# Side-chain swaps in a minibinder against an S4 domain protein

The target was an S4 domain protein, or possibly a single domain of one. Its site combined an N-terminal helix bearing a tryptophan, a loop leading into a short hydrophobic stretch of helix, and a pair of arginines.

Target sequence: MMAAWQEHIAENSKMDRIRLDKWLWAARFYKTRSLAVQEIGKGRVFVNDQAAKPSREVAAGDHITIRKEDPALQVRVVAVSGVRGPAPVARLLYEETPDSIAARERAAEMRRLAPEPALGIETGRPTKRDRRLIDQMRGKS

Starting minibinder, 69 residues: GEEEVIRFVEEEQKQVSNLLLIYEMLHYFAENRLLTADAAMRLLEQFFRQQGIEADFDDETYGQFYKFQ

Predicted complex (target, then binder):
Amino acid sequence: MMAAWQEHIAENSKMDRIRLDKWLWAARFYKTRSLAVQEIGKGRVFVNDQAAKPSREVAAGDHITIRKEDPALQVRVVAVSGVRGPAPVARLLYEETPDSIAARERAAEMRRLAPEPALGIETGRPTKRDRRLIDQMRGKS
Amino acid sequence: GEEEVIRFVEEEQKQVSNLLLIYEMLHYFAENRLLTADAAMRLLEQFFRQQGIEADFDDETYGQFYKFQ
């Protein structure tokens, strides 16, 4: 009974590569594998800065860029697994790069600080800025 | 039986803190019908709580286990 499980994990420990489309789905970047294939075909996914095919194999240490939104998300592959679990499990498959984190934080900061004259045409300049800042912060999540 | 598999998982959960490994084990046992989906989900919830992680599973996660039924 348990010997079969032990054989299974021993075989999985030998796997060092997996198809990009399956990995993206397992990591929860796309809701279905078919959608991952479609998005790769649209040129929205890069592996080590090169446009990829869905069948491109990826390994731990590869960098994957996903240009679905601005700024693009970039992650490093941490684990090669084809099992799609809940978000806490899926997040174990990758690590967002420092550059990706910085770009996302910079974009959020720019939204907080962006002046909105139409919304702040009131006479109280510090109050207008405070309100816009709060609204932008609340939109980050 | 299923009781022996549950005991095995509970012992592994005491010795292992690797969330990915425990999830793969539960998925493997459910896929091979050594655990019911209900049992696998209960054990997964138990392990999340042991690790201090909210056991707030989406419908898709339930579907990943119930598709083997």
């Amino acid at each position: 009974m348990m010997a079969a499980w032990q054989e299974h994990i021993a075989e999985n420990s030998k796997m060092d590569r997996i198809r990009l489309d399956k990995w993206l789905w397992a990591a929860r970047f796309y809701k279905t594998r078919s959608l991952a294939v479609q998005e790769i075909g649209k040129g929205r996914v890069f592996v080590n800065d090169q446009a990829a095919k869905p069948s491109r194999e990826v390994a731990a240490g590869d960098h994957i860029t996903i240009r679905k939104e601005d700024p693009a998300l970039q992650v490093r592959v941490v684990a090669v697994s084809g099992v799609r679990g809940p978000a806490p499990v899926a997040r174990l498959l990758y690590e967002e790069t420092p550059d990706s984190i910085a770009a996302r934080e910079r974009a959020a900061e720019m939204r907080r600080l962006a002046p909105e004259p139409a919304l702040g045409i009131e006479t109280g300049r510090p109050t207008k800025r405070d309100r816009r800042l709060i609204d932008q912060m609340r939109g980050k999540s | 039986g299923e009781e022996e598999v549950i005991r095995f998982v509970e012992e592994e959960q005491k010795q292992v803190s690797n969330l990915l490994l425990i999830y793969e084990m539960l998925h493997y046992f459910a896929e091979n019908r050594l655990l019911t989906a209900d049992a696998a989900m209960r054990l997964l919830e138990q392990f999340f709580r042991q690790q201090g992680i909210e056991a707030d599973f989406d419908d898709e996660t339930y579907g990943q286990f119930y598709k083997f039924q």

All structures and binding effects here were model predictions, and experiments might show something different.

Binder helix 2 ran across the site, from target Trp5 on one side to target Val83 through Leu93 on the other. Binder helix 1 met the target's N-terminus, helix 3 lay against target Pro86, Pro88 and Val89, and the start of helix 4 faced target Arg28 and Arg84. Each trial was made on the best design so far, called the parent, and compared with it. Swaps were carried forward only when the variant outperformed the parent.

## Helix 2 and the start of helix 4

Trial 1, L20T/M25V, was predicted to impair binding severely. In the parent's helix 2, Leu20 rested on target Leu93 and Met25 on target Trp5. The variant could not be placed reliably, so it had no new contacts to read. Both replacements were shorter and β-branched, which could have cost hydrophobic contact and helix stability, but neither could be blamed alone.

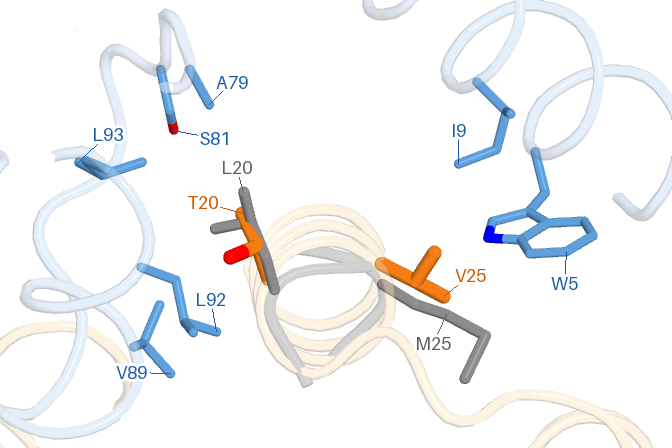
L20T/M25V, with old side chains in gray, new ones in orange, and target residues including Trp5 and Leu93 in blue. The close-ups each come from a single predicted structure, whose polar contacts are dashed; the description keeps to bonds found in a majority of the models.

Trial 2 introduced T61M in helix 4 and underperformed in silico. Binder Thr61 had hydrogen-bonded to target Arg28 while touching target Pro86. Methionine kept the proline contact but had no hydroxyl for the arginine. That loss probably outweighed a new contact between binder Ala55 and target Pro88.

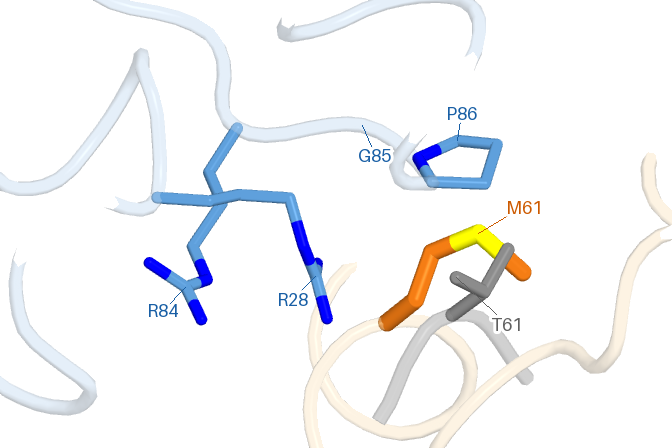
T61M beside target Arg28, Arg84, Gly85 and Pro86.

With L21V in trial 3, the design was about as likely to bind as the parent, by the model. Binder Leu21 in helix 2 had reached target Trp5 and Ile9, whereas valine only grazed Trp5. The salt bridge from binder Glu60 to target Arg28 also disappeared. Neither loss seemed costly, but without a gain Leu21 stayed.

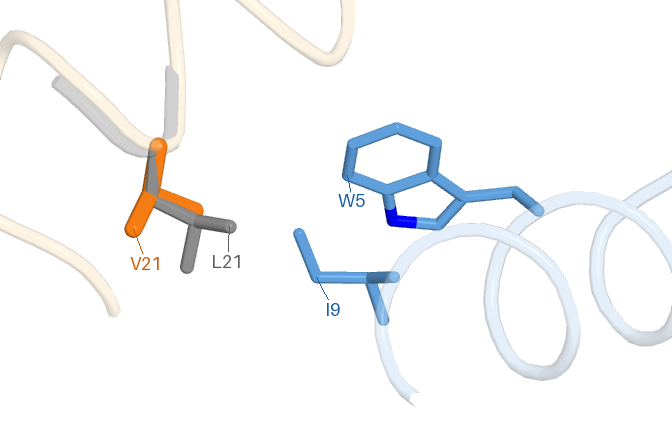
L21V with target Trp5 and Ile9.

Trial 4, Y28F, was predicted to improve binding. Binder Tyr28, late in helix 2, had lain against target Trp5 and His8; phenylalanine kept both and added target Ala4. Removing the hydroxyl may have let the ring settle against this helix without burying a polar group. The variant became the parent.

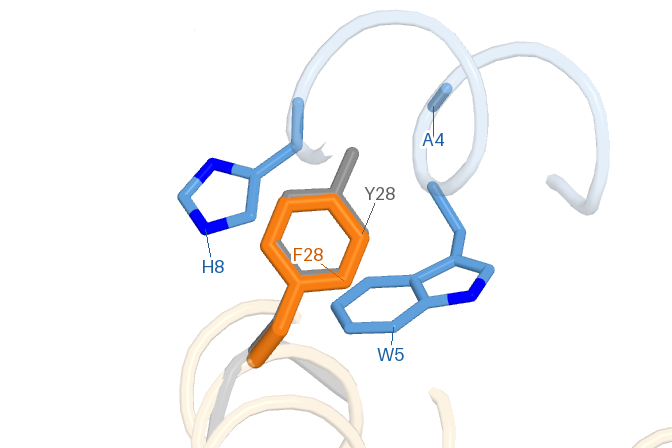
Y28F with target Ala4, Trp5 and His8.

At the next position, F29V in trial 5 was predicted to destabilize the complex greatly. Binder Phe29 had leaned on target Trp5, and with valine the model found no dependable arrangement of the chains. A small branched group presumably could not replace the broad surface that a ring offered the tryptophan.

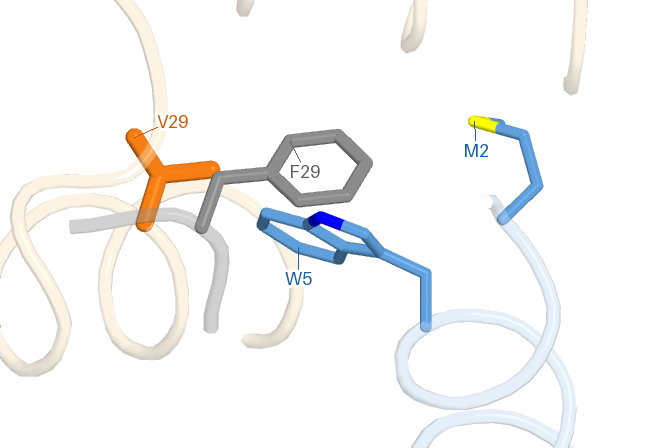
F29V near target Met2 and Trp5.

Trial 6, Y23M, made the design far less likely to bind, by the model. From the middle of helix 2, binder Tyr23 had covered target Val83, Gly85, Pro86 and Val89; methionine no longer reached Pro86. Binder Glu24 also left target Ser81 and Val83 for target Trp5 and a hydrogen bond to His8, while binder Leu20 gained target Leu92. The flexible chain appeared to fit the target loop less well than the flat ring.

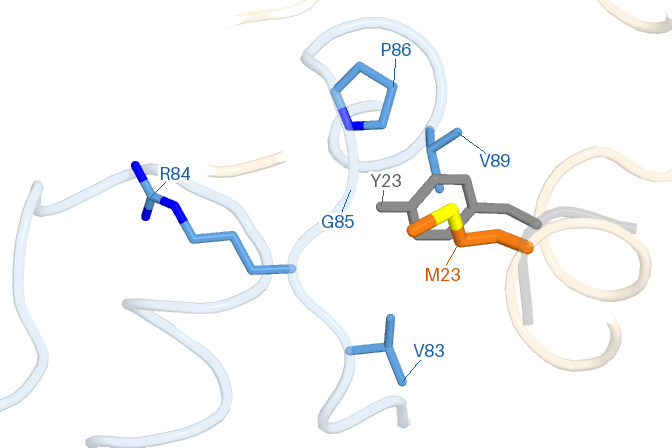
Y23M against target Val83, Gly85, Pro86 and Val89.

## The face toward the target's N-terminal helix

In trial 7, M25Y outperformed the parent in silico. Binder Met25 had touched target Trp5, but tyrosine sat on target Ile9. Its neighbors adjusted too: binder Phe8 and Phe29 gained target Ile9, binder Val5 gained target Trp5, and binder Leu21 and Phe28 lost target Trp5 and Ala4, respectively. The benefit may have come from this wider repacking as much as from the ring itself. Tyr25 joined Phe28 in the parent.

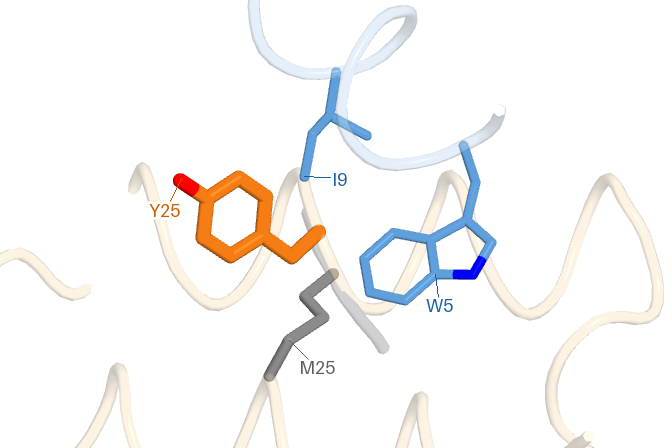
M25Y with target Trp5 and Ile9.

F29A, in trial 8, was predicted to impair binding sharply. Binder Phe29 had spanned target Trp5 and Ile9, while alanine made no lasting contact. The binder shifted: its Phe8 and Tyr25 left target Ile9, its Leu21 and Tyr25 met target Trp5 as its Val5 withdrew, and its Phe28 regained target Ala4. As with valine, the likely problem was missing hydrophobic bulk at position 29.

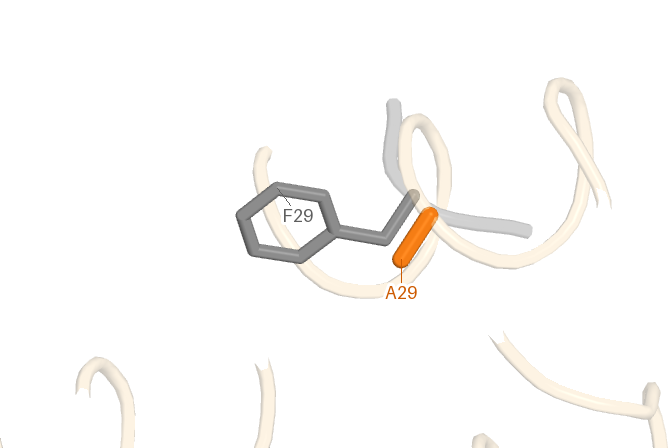
F29A, with the old binder laid onto the new pose and no target residue near enough to draw.

Trial 9 combined F28Y/F29A and underperformed by a wide margin in silico. Binder Phe28 had touched target His8 and Ile9 in this parent, and Tyr28 touched target Trp5 and His8. Binder Ala29 again held nothing steadily, and Tyr25 moved from target Ile9 to Trp5. F29A alone had already caused a large drop, so restoring the hydroxyl at position 28 evidently offered no rescue.

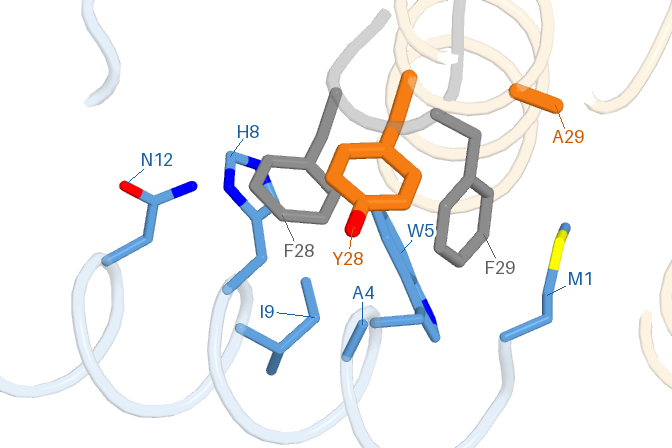
F28Y/F29A with target residues including Trp5, His8 and Ile9.

## The central loop and the edges of the site

Trial 10 repeated Y23M, now alongside binder Tyr25, and was predicted to destabilize the complex strongly. This time methionine retained all of the tyrosine's partners, target Val83, Gly85, Pro86 and Val89. Binder Leu44 and Thr61 gained target Pro86, and binder Phe8 lost target Ile9. These contacts did not explain so large a drop, though the two Y23M trials together suggested that the ring's shape and rigidity mattered.

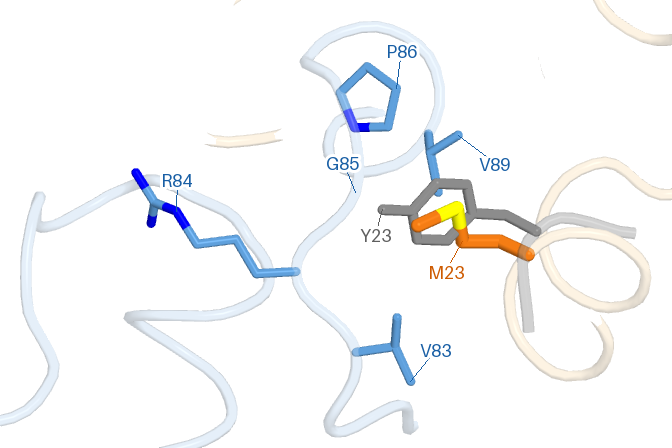
Y23M beside target Val83 through Pro86 and Val89.

V5I in trial 11 left predicted binding essentially unchanged. Valine and isoleucine at this helix 1 position both contacted target Trp5, and the extra carbon found no new partner. The parent kept Val5.

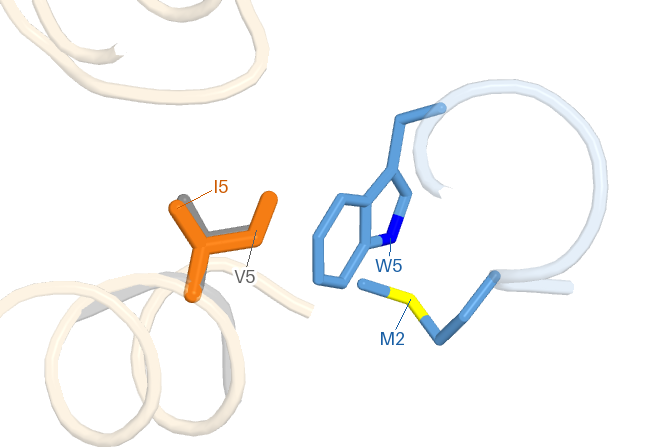
V5I near target Met2 and Trp5.

After T61D in trial 12, the design was much less likely to bind, by the model. Binder Thr61 had only brushed target Arg28 and Pro86 in this parent, yet the aspartate variant had no trustworthy placement. Such light contacts did not account for the result. Another negative charge beside binder Asp58 and Glu60 may have been unfavorable despite the nearby arginine, and aspartate, like methionine, lacked threonine's small, neutral, hydroxyl-bearing side chain.

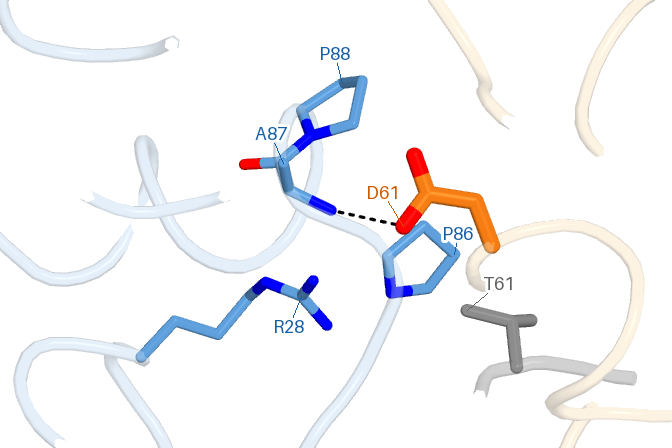
T61D with target Arg28, Pro86, Ala87 and Pro88.

## The target's short hydrophobic helix

Trial 13, L19P, was predicted to impair binding. Binder Leu19, early in helix 2, had nestled among target Pro88, Val89 and Leu92, of which proline retained only Leu92. Reduced coverage of this nonpolar patch was a plausible cause, and proline may also have strained the binder's helix.

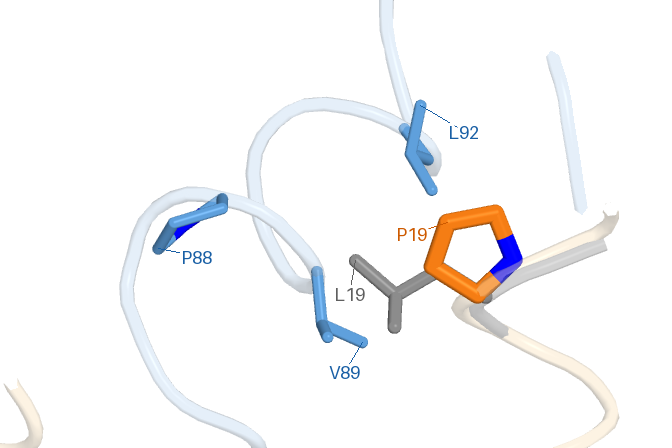
L19P facing target Pro88, Val89 and Leu92.

The neighboring swap L20F, in trial 14, underperformed heavily in silico. Binder Leu20 had contacted target Leu92 and Leu93; phenylalanine kept Leu93 but traded Leu92 for target Ala79. Since both side chains were hydrophobic, the result pointed to shape, with the wider, stiffer ring probably fitting this spot poorly.

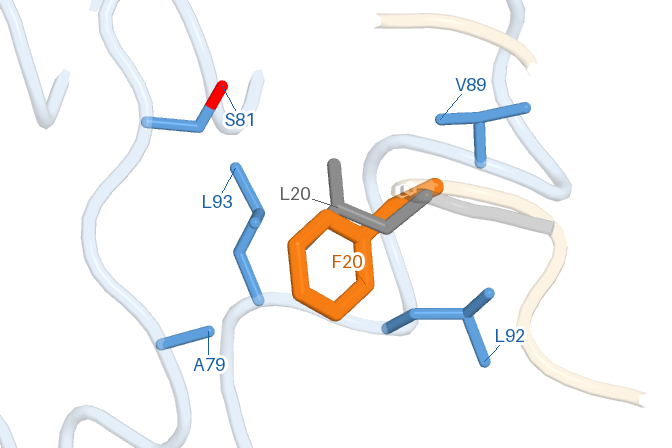
L20F with target Ala79, Leu92 and Leu93.

## The arginine pair and the middle of helix 2

Trial 15, Y25M/E60D, was predicted to stabilize the complex. Back as methionine, binder residue 25 moved from target Ile9 to Trp5. Binder Phe8 and Phe29 also left Ile9, while binder Val5, Phe8 and Leu21 regained target Met1, Met2 and Trp5, respectively. In helix 4, binder Asp60 made the same salt bridges to target Arg28 and Arg84 as glutamate had. Both swaps were carried forward.

This new parent differed from the trial 4 design only by E60D, and it outperformed the design that had displaced that one. The comparison indirectly favored aspartate in the Met25 background. The unchanged partners gave no reason why, although a shorter side chain might have given up less freedom in forming the salt bridges.

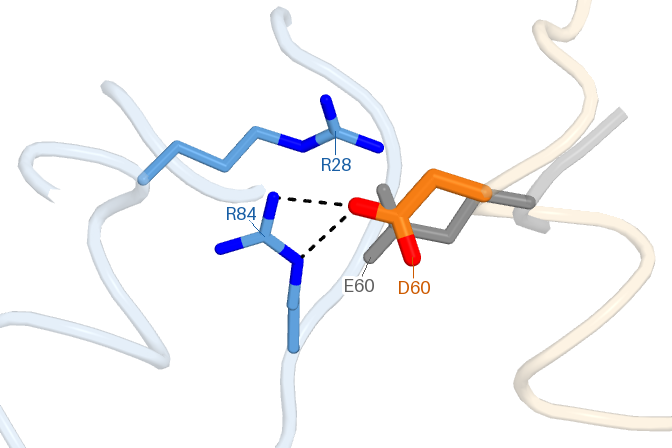
E60D with target Arg28 and Arg84.

E12A/E24Q in trial 16 performed on a par with the parent in silico. Binder position 12 had no persistent target contact as either residue. Binder Gln24 preserved the glutamate's hydrogen bond to target Ser81 but lost target Val83, and binder Thr61 lost its hydrogen bond to target Arg28. A neutral amide seemed adequate at position 24, at least in this pairing. Neither swap was kept.

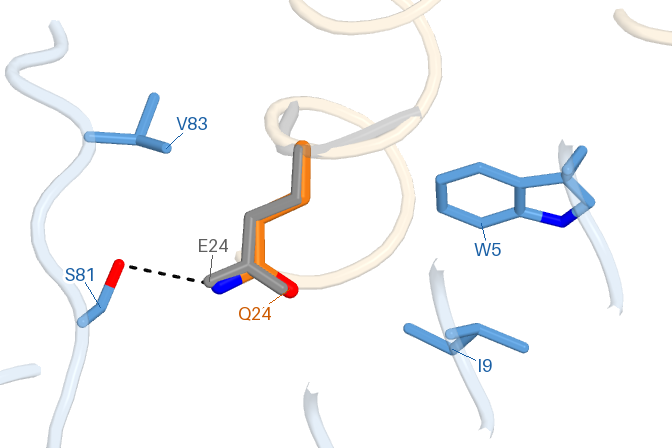
E24Q with target Trp5, Ile9, Ser81 and Val83.

Trial 17, H27N, was predicted to impair binding greatly. Binder His27 in helix 2 had rested against target Val83, which asparagine scarcely reached. A new contact from binder Leu44 to target Pro86 did not compensate. The histidine ring probably supplied a packing surface that the smaller amide lacked.

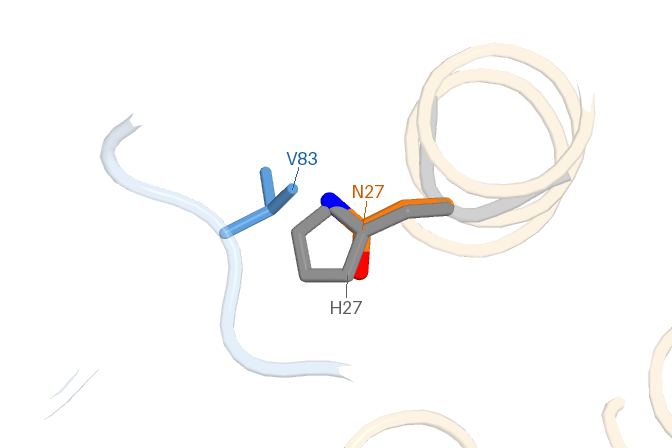
H27N beside target Val83.

## The whole interface

The best design came from trial 15 and was far more likely to bind than the start, by the model. It differed from the start by Y28F/E60D, since position 25 had returned to methionine.

Final sequence: GEEEVIRFVEEEQKQVSNLLLIYEMLHFFAENRLLTADAAMRLLEQFFRQQGIEADFDDDTYGQFYKFQ

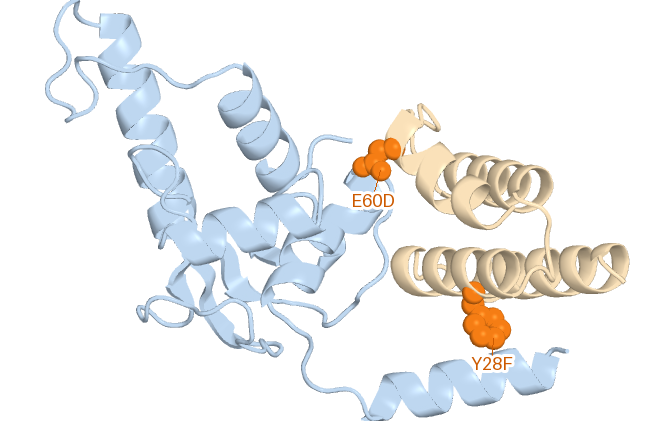
The final complex, with the target in pale blue, the binder in pale orange and the Y28F/E60D side chains as orange spheres.

The predictions favored a binder whose helix 2 carried the interface with rings and well-fitted leucines. Against the target's N-terminal helix around Trp5, they favored binder Phe29 and phenylalanine over tyrosine at position 28, with methionine or tyrosine workable at 25. Over the target loop from Val83 to Pro86, they favored binder Tyr23 and His27, and against target Pro88 through Leu93, binder Leu19 and Leu20. Opposite the target's arginines, the preferred design had Asp58, which was never varied, a short acid at 60 and threonine at 61.

Conservative swaps at binder positions 5, 21 and 24 appeared to be tolerated. The changes to avoid, by the model, were removing the rings at 23, 27 or 29, placing proline at 19 or phenylalanine at 20, shortening 20 and 25 together, and replacing Thr61 with methionine or aspartate.